Mutating an antibody Fv against an archaeal DUF424 family protein

The target was a DUF424 family protein from Archaea: MSSMRCEKTGETRMNFIVCAKQGPHANILVVTDADLIGKVIEEGKLQLDLTKKFYQGEEKTKDKVKVMLSTCSHLHLTGKGAVAIGVEMELVNSDKILYVNGVPHAQVIVEN

The starting antibody Fv had this sequence: VH: EVQLVESGGGLVQPGGSLRLSCAASGFTLNFNKIHWVRQAPGKGLEWVASILLEGGSTSYADSVKGRFTISADTSKNTAYLQMNSLRAEDTAVYYCARDNTSSTTLIRGMAYWGQGTLVTVSS VL: DIQMTQSPSSLSASVGDRVTITCRASQSIGNRLAWYQQKPGKAPKLLIYSASSLYSGVPSRFSGSRSGTDFTLTISSLQPEDFATYYCQQFDIIASKYTFGQGTKVEIK

The predicted pose of the binder on its target:
């Protein structure tokens, strides 16, 4: 059995792909679980097409994402990890999470 | 309809271990934070630990860090508090609680509480 | 870490009195504060969330307010069922720590 492995420190932090977008009236932050990028998730007529340029961005740790969430007025969160950050920071109502083939998604307008 | 029921309390000697359970009904644990809060006899409320199962987020009060482990099992819709190296000052009623997030308003408060389970640490 | 100082530790009052209980945070926490009522042998009940919002089913004689890092719970006209212990709780969502004040026991004079 030949196996070459990168050493891992056990249960490590999940990374996210983050894109900040400037709209005419609002900042939009798109946060997606890194392992979902490039996938198309479907269930019946519902689709999450994560191949689109809209989801392309830079890899960030959870801690960096938490800081970035505090400064945006519109959030797109896709995946268990991304949505969980939104819940943890009390930005996402868990009763309003949309699921497509078991993949959670939340869009949030942050009001002040 | 949201309910939380603690179990697993009892008498244990110093240095011993005990596992508490918090059985949830009326909601799923996945995206709902669960907290353990304790109250020593005649004393105030003390936050102990919290878990958000999705994303693997856990946190602990300094007084229990390294000795207590919070976890959850989605198949049983139950959260757990594993308590090791127990001390006399860990004697308390232990409550589990959940934040409430309504369909129209995020609520920063623990709206749902169990009845509590008593843990007594004594020789 | 954020420290919560609740005062007074106890007070005596009569039915009909206006009662004021305060909590002070050691640093800014915005509106991330809740108030609870607890009666002996019972779990706490949420009264006020987000510093000033009344939880569902809580009588309107209860109110919460904030001035900077100072938070106040007011009972405008104390009723017999309001004799209990009251706690504040802060929600540090960055550090994920959710500490309580030490409590205020409201007793019959």

Every effect reported here rests on a computed assessment of a predicted complex, so neither the structures nor the outcomes were measured.

The first mutant carried HC T104P (HC and LC mark the antibody's heavy and light chains, each numbered sequentially). In the starting design, which served as the initial reference, HC Thr104 in CDR-H3 only grazed target Asn93. Predicted binding was essentially unchanged, and the mutation was not kept. The proline made no lasting contact with the target, so there was probably little to gain or lose.

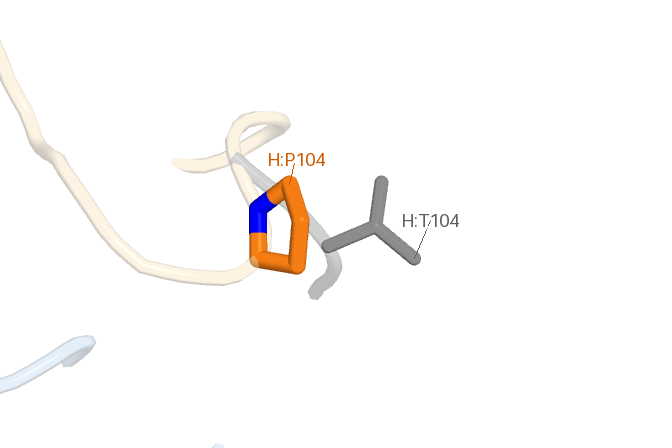
HC T104P, with the old side chain in gray and the new one in orange; target residues, blue in the close-ups, lie too far away to be drawn here. Throughout, dashed lines are the polar contacts of just the one model drawn; the discussion ignores those that don't recur across predictions.

The second mutant combined HC F31M, N32S and R108G. In CDR-H1, HC Phe31 lay against a hydrophobic patch formed by target Val83, Ala84, Val87, Ile97, Tyr99 and Pro104, and HC Asn32 hydrogen-bonded to target Ser94. In CDR-H3, HC Arg108 formed a salt bridge with target Glu90. Computed binding went down sharply, and the reference stayed. The mutant could not be placed reliably on the target, leaving its contacts unknown. Losing either the aromatic ring or the charge pair could plausibly have hurt, but the effects of the mutations could not be separated.

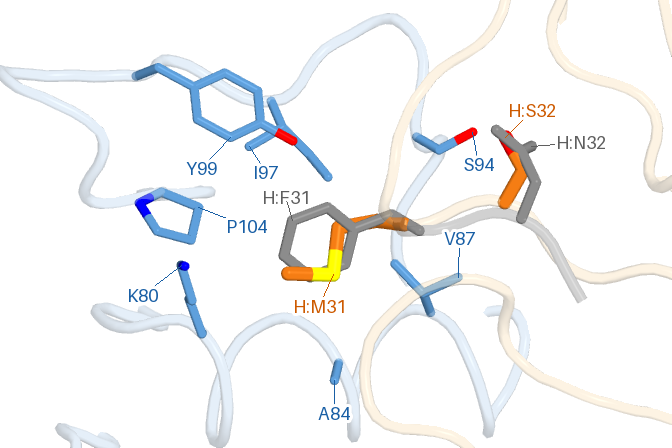
HC F31M and N32S, with target Lys80, Ala84, Val87, Ser94, Ile97, Tyr99 and Pro104.

LC I94L changed a CDR-L3 residue whose backbone hydrogen-bonded to target Lys66. This mutant outperformed the starting design in silico and became the reference. The leucine retained the backbone bond and also packed against target Lys66 and Met89. Because the two side chains are isomers, the likely explanation was shape: branching one carbon farther from the backbone may have fitted this surface better.

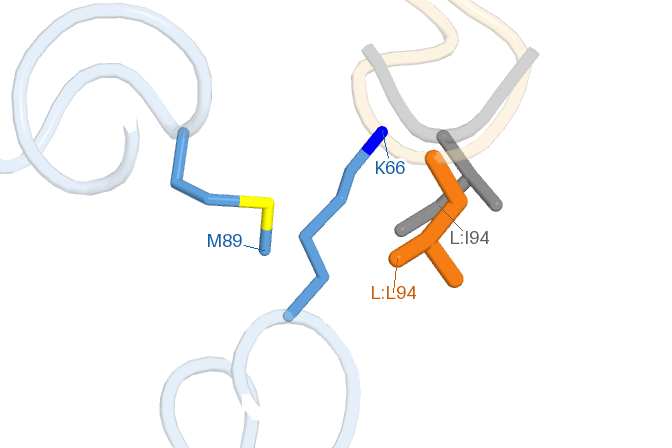
LC I94L beside target Lys66 and Met89.

HC N32K replaced the asparagine that hydrogen-bonded to target Ser94. The mutant ranked level with the reference and was set aside. The lysine preserved that bond and added a salt bridge to target Asp95, while LC Ser96 gained a hydrogen bond to target Lys66. Charged groups must shed water to pair, and that cost may have cancelled the benefit.

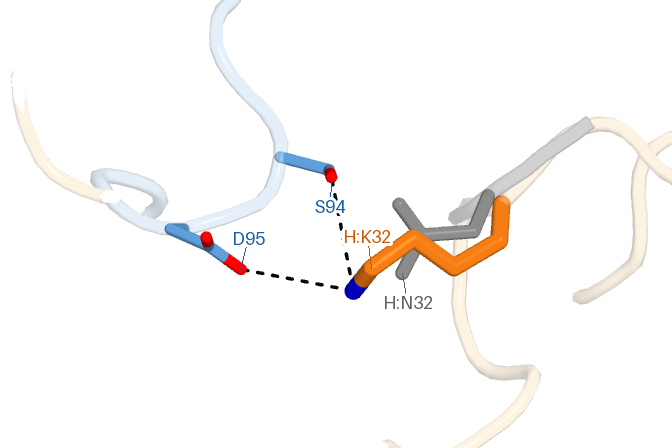
HC N32K beside target Ser94 and Asp95.

In CDR-H2, HC L52W altered a leucine that rested on Ala84, Val87 and Glu88 of a target helix. Predicted affinity decreased steeply, so the leucine was retained. No dependable binding arrangement emerged for the mutant. The indole ring was probably too bulky for the space against the helix.

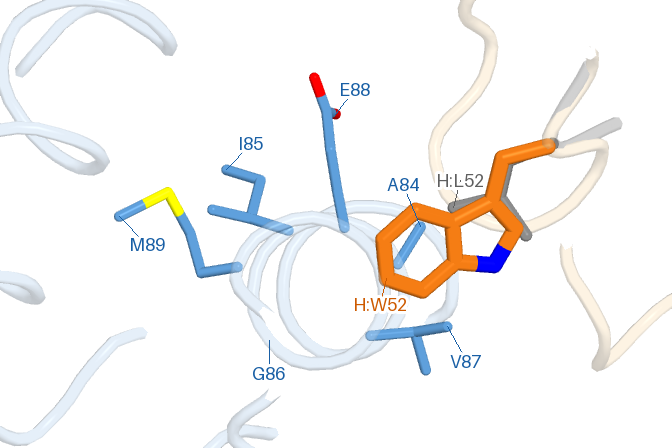
HC L52W laid onto the reference pose, with the target stretch from Ala84 to Met89.

HC I107V removed one carbon from a CDR-H3 side chain that had no persistent contact with the target. Predicted binding was stronger, and the mutation joined LC I94L in the reference. The valine made no persistent contact either, so the contacts did not explain the gain. An indirect effect on the loop's shape was one possibility.

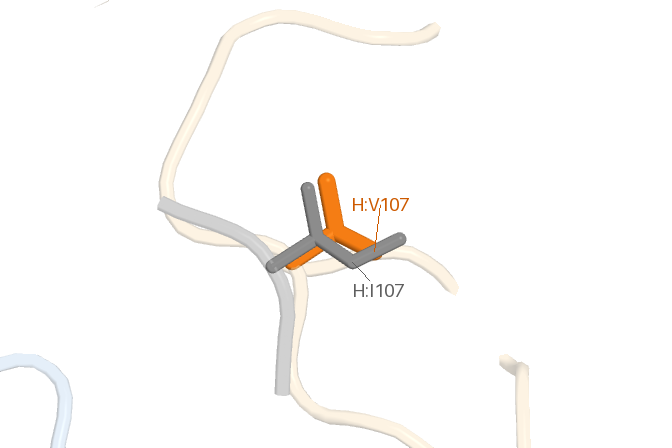
HC I107V, with no target residue near enough to be drawn.

HC N32K was then tried on this updated reference, where HC Asn32 still hydrogen-bonded to target Serine 94. This time the mutant ranked lower, and it was dropped. The lysine again bonded to target Ser94 and paired with Asp95, but the antibody shifted on the target. The same local contacts had thus accompanied different outcomes, suggesting that the mutation's effect depended on the rest of the binder.

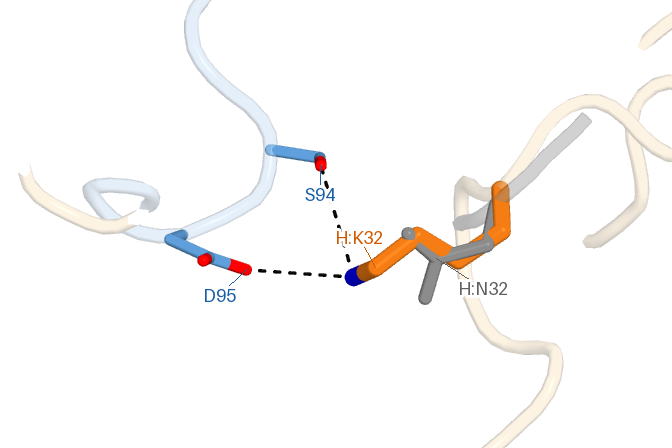
HC N32K with target Ser94 and Asp95, the reference binder laid onto the mutant's pose.

Another mutant brought together HC F31S, K33R and D99I. HC Phe31 covered its hydrophobic patch and also reached target Lys80. HC Lys33 hydrogen-bonded to the backbone of target Glu88 and formed a salt bridge with Glu90, while HC Asp99 held a like charge near that same Glu90. The mutant underperformed in silico by a wide margin and was discarded.

HC Arg33 maintained the lysine's polar contacts and HC Ile99 packed against target Glu90, but HC Ser31 offered only a hydrogen bond to target Ser94. The antibody moved, gaining LC contacts with target Ser70 and Asn112 while HC Asn32, Leu52 and Ser57 lost theirs with target Ser94, Ala84 and Glu88, respectively. Leaving the hydrophobic patch uncovered was a likely cause, although F31S was not tested alone.

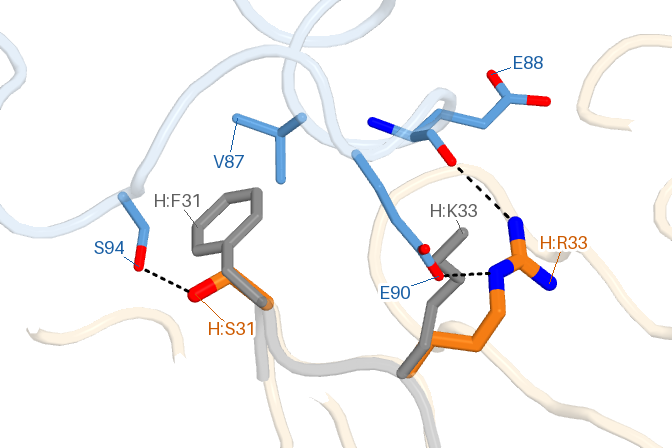
HC F31S and K33R with target Val87, Glu88, Glu90 and Ser94, the reference binder laid onto the mutant's pose.

HC T101N and S102A were combined with LC F91P. The original residues only brushed the target: HC Thr101 at Asn93, HC Ser102 at Asp95 and LC Phe91 at Glu90. Predicted binding was weaker, and none of the mutations was kept. HC Asn101 hydrogen-bonded to target Asn93 and Asp95, HC Ala102 had no stable contact, and LC Pro91 remained marginal. LC Ser96 gained a bond to target Lys66, whereas HC Leu106 lost its packing on target Asn93. Lost packing or altered loop geometry may have outweighed the added hydrogen bonds.

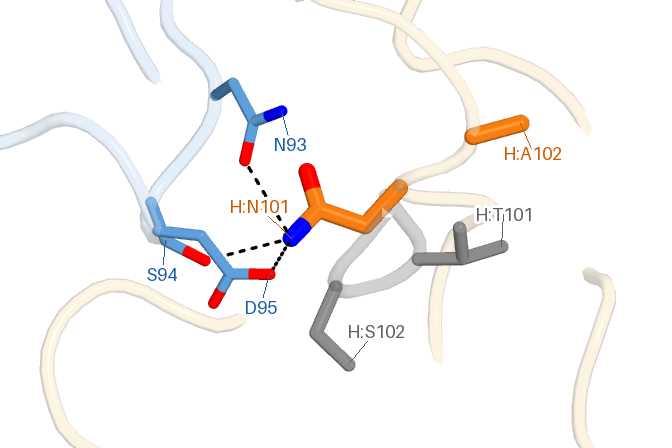
HC T101N and S102A, with target Asn93, Ser94 and Asp95.

LC I93P changed a CDR-L3 isoleucine that lay against target Met89 and Glu90. Predicted affinity increased, making this mutant the reference. The proline still touched Met89, and its backbone hydrogen-bonded to target Lys66. Nearby, LC Phe91 gained packing on Met89 as LC Leu94 lost it, and LC Ser96 bonded to Lys66 and packed against target Glu88. Proline restricts the backbone, and here it may have held the loop in a shape that suited the target.

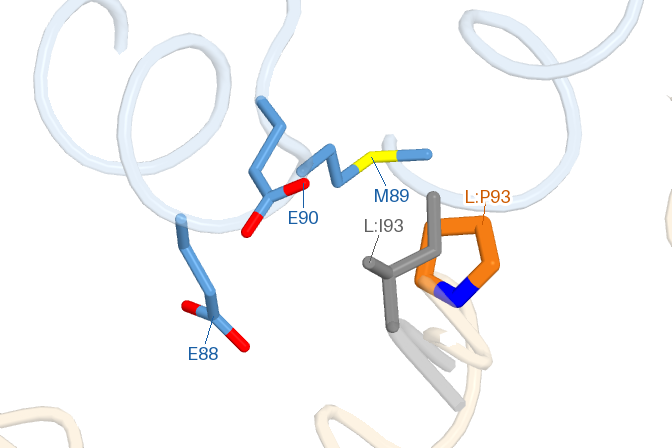
LC I93P with target Glu88, Met89 and Glu90.

In the same loop, LC Y98G replaced a tyrosine that hydrogen-bonded to target Glu90. The mutant ranked far lower, and the tyrosine stayed. Glycine had no regular contact with the target, and the packing of LC Phe91 on target Met89 and of LC Ser96 on target Glu88 also disappeared. The tyrosine therefore seemed both to engage the carboxylate and to support its neighbors.

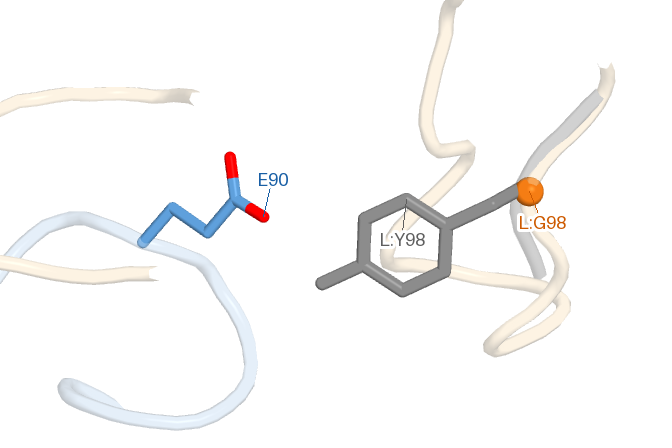
LC Y98G beside target Glu90.

The next mutant carried HC N32K, G56D and S103G. HC Asn32 hydrogen-bonded to target Ser94, HC Gly56 had no consistent target contact, and HC Ser103 lightly touched target Asn93, Asp95 and Lys96. Computed binding went up, and all three mutations entered the reference. HC Lys32 kept the Ser94 bond and paired with Asp95, while HC Asp56 found no steady partner. The backbone of HC Gly103 hydrogen-bonded to Asn93 and Asp95, and HC Ser102 gained a bond to Asp95. Glycine may have let CDR-H3 settle closer to this target loop. No single mutation could be credited, however, and N32K alone had not helped earlier references.

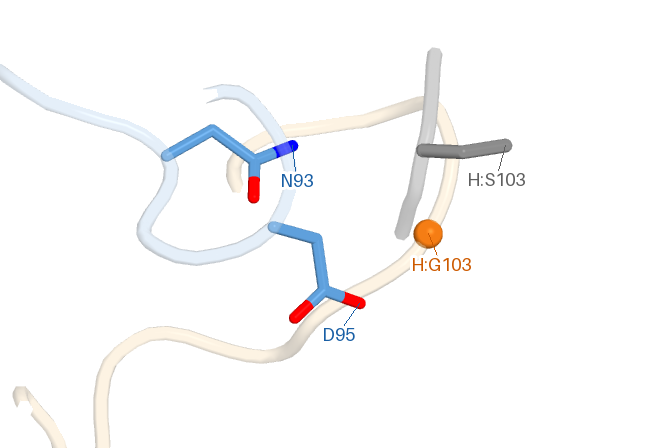
HC S103G with target Asn93 and Asp95.

HC K32Q, D99R and S102D redistributed charge along the same target loop. HC Lys32 had engaged target Ser94 and Asp95, HC Asp99 had sat near target Glu90, and HC Ser102 had bonded to and packed against Asp95. Predicted affinity held about steady, so the reference was unchanged. HC Gln32 kept only the Ser94 bond, and HC Asp102 put a like charge near Asp95. HC Arg99 packed against Glu90 and hydrogen-bonded to target Asn93 and the Val92 backbone, and HC Thr101 gained contacts from Asn93 to Asp95. Meanwhile, HC Lys33 lost its salt bridge, HC Gly103 its bond to Asp95 and HC Leu106 its packing on Asn93. The gains and losses apparently balanced.

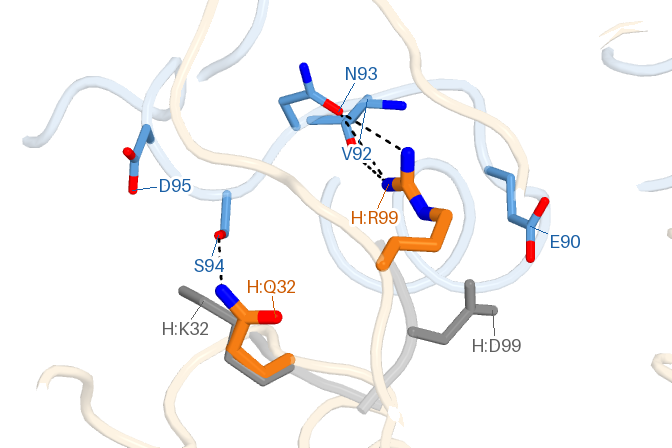
HC D99R and K32Q, with target Glu90, Val92, Asn93, Ser94 and Asp95.

HC S102D was also tested alone, replacing the serine that hydrogen-bonded to target Asp95. It performed much like the reference in silico and was not adopted. The aspartate made only glancing contact with Asp95, which suggested that the serine's bond had contributed little.

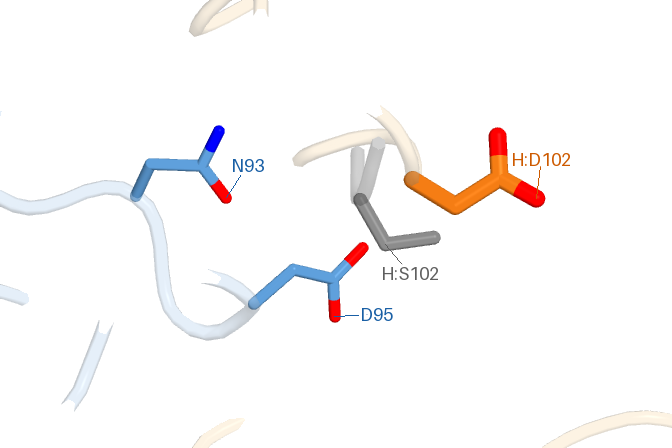
HC S102D with target Asn93 and Asp95.

HC T104Y revisited a threonine whose backbone by now hydrogen-bonded to target Lys96. Computed binding scarcely moved, and the threonine was retained. Tyrosine made the same backbone bond. Together with the earlier proline result, this implied that the side chain mattered little here.

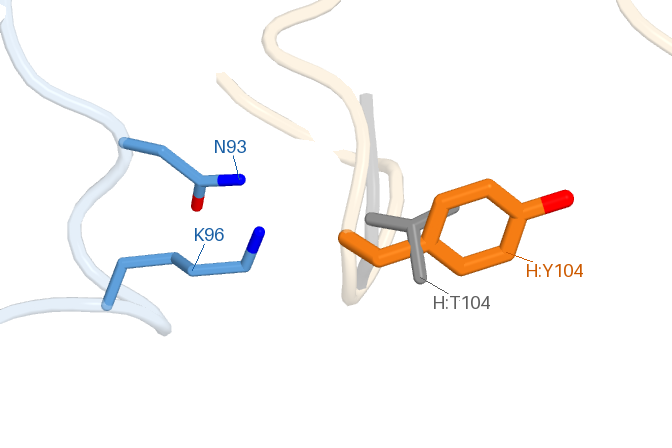
HC T104Y with target Asn93 and Lys96.

A further mutant combined HC L52G and S102R with LC F91R. HC Leu52 had rested on target Ala84, Val87 and Glu88, HC Ser102 had bonded to target Asp95, and LC Phe91 had packed against target Met89 and Glu90. Predicted binding was much weaker, and the reference stood. HC Gly52 lost touch with the helix, HC Arg102 hardly reached Asp95, and LC Arg91 formed a salt bridge with Glu90. Other contacts appeared, including a salt bridge from HC Glu54 to target Lys80, but LC Pro93 and Ser96 lost their bonds to target Lys66, and HC Leu106 left target Val92. New charge pairs seemingly could not replace the lost packing, though each mutation's share remained unknown.

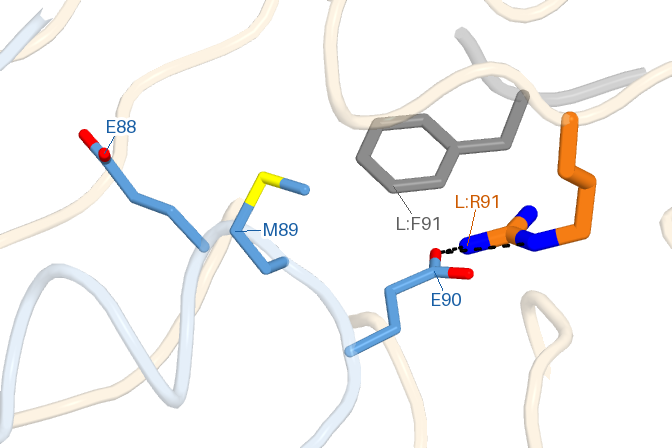
LC F91R with target Glu88, Met89 and Glu90.

The best design overall carried HC N32K, G56D, S103G and I107V with LC I93P and I94L. It ranked far higher than the starting design, and its interface was predicted with confidence. Its sequence was: VH: EVQLVESGGGLVQPGGSLRLSCAASGFTLNFKKIHWVRQAPGKGLEWVASILLEGDSTSYADSVKGRFTISADTSKNTAYLQMNSLRAEDTAVYYCARDNTSGTTLVRGMAYWGQGTLVTVSS VL: DIQMTQSPSSLSASVGDRVTITCRASQSIGNRLAWYQQKPGKAPKLLIYSASSLYSGVPSRFSGSRSGTDFTLTISSLQPEDFATYYCQQFDPLASKYTFGQGTKVEIK

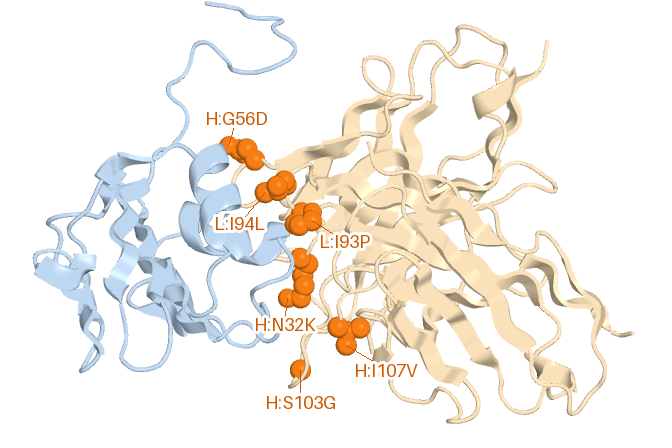
The whole final complex, with the target in pale blue, the binder in pale orange and the side chains that differ from the start as orange spheres.

Taken together, the predictions favored well-fitted hydrophobic side chains against the target helix bearing Ala84 and Val87. HC Phe31 supplied an aromatic ring that also reached target Ile97, Tyr99 and Pro104, although its importance was inferred only from contacts and combined mutants. At HC position 52 they favored the medium-sized leucine: tryptophan alone and glycine in combination both ranked far lower.

Around target Glu88 and Glu90, the favored designs presented hydrogen-bond donors and positive charges from HC Lys33, Ser57 and Arg108 and LC Ser96 and Tyr98, with the clearest evidence for the tyrosine. Near target Lys66 and Met89, proline at LC position 93 and leucine at LC position 94 each increased predicted affinity. Along target Leu91 to Lys96, the best design used packing by HC Leu106 and backbone hydrogen bonds from HC Gly103 and Thr104, with valine preferred at HC position 107 despite its lack of steady contact. HC positions 102 and 104 tolerated the single substitutions tried.

The predictions argued against stripping the rings from HC Phe31 or LC Tyr98, greatly changing the size of HC Leu52, or trading packing for charge pairs. An extra salt bridge or hydrogen bond was not in itself a reliable sign of stronger predicted binding.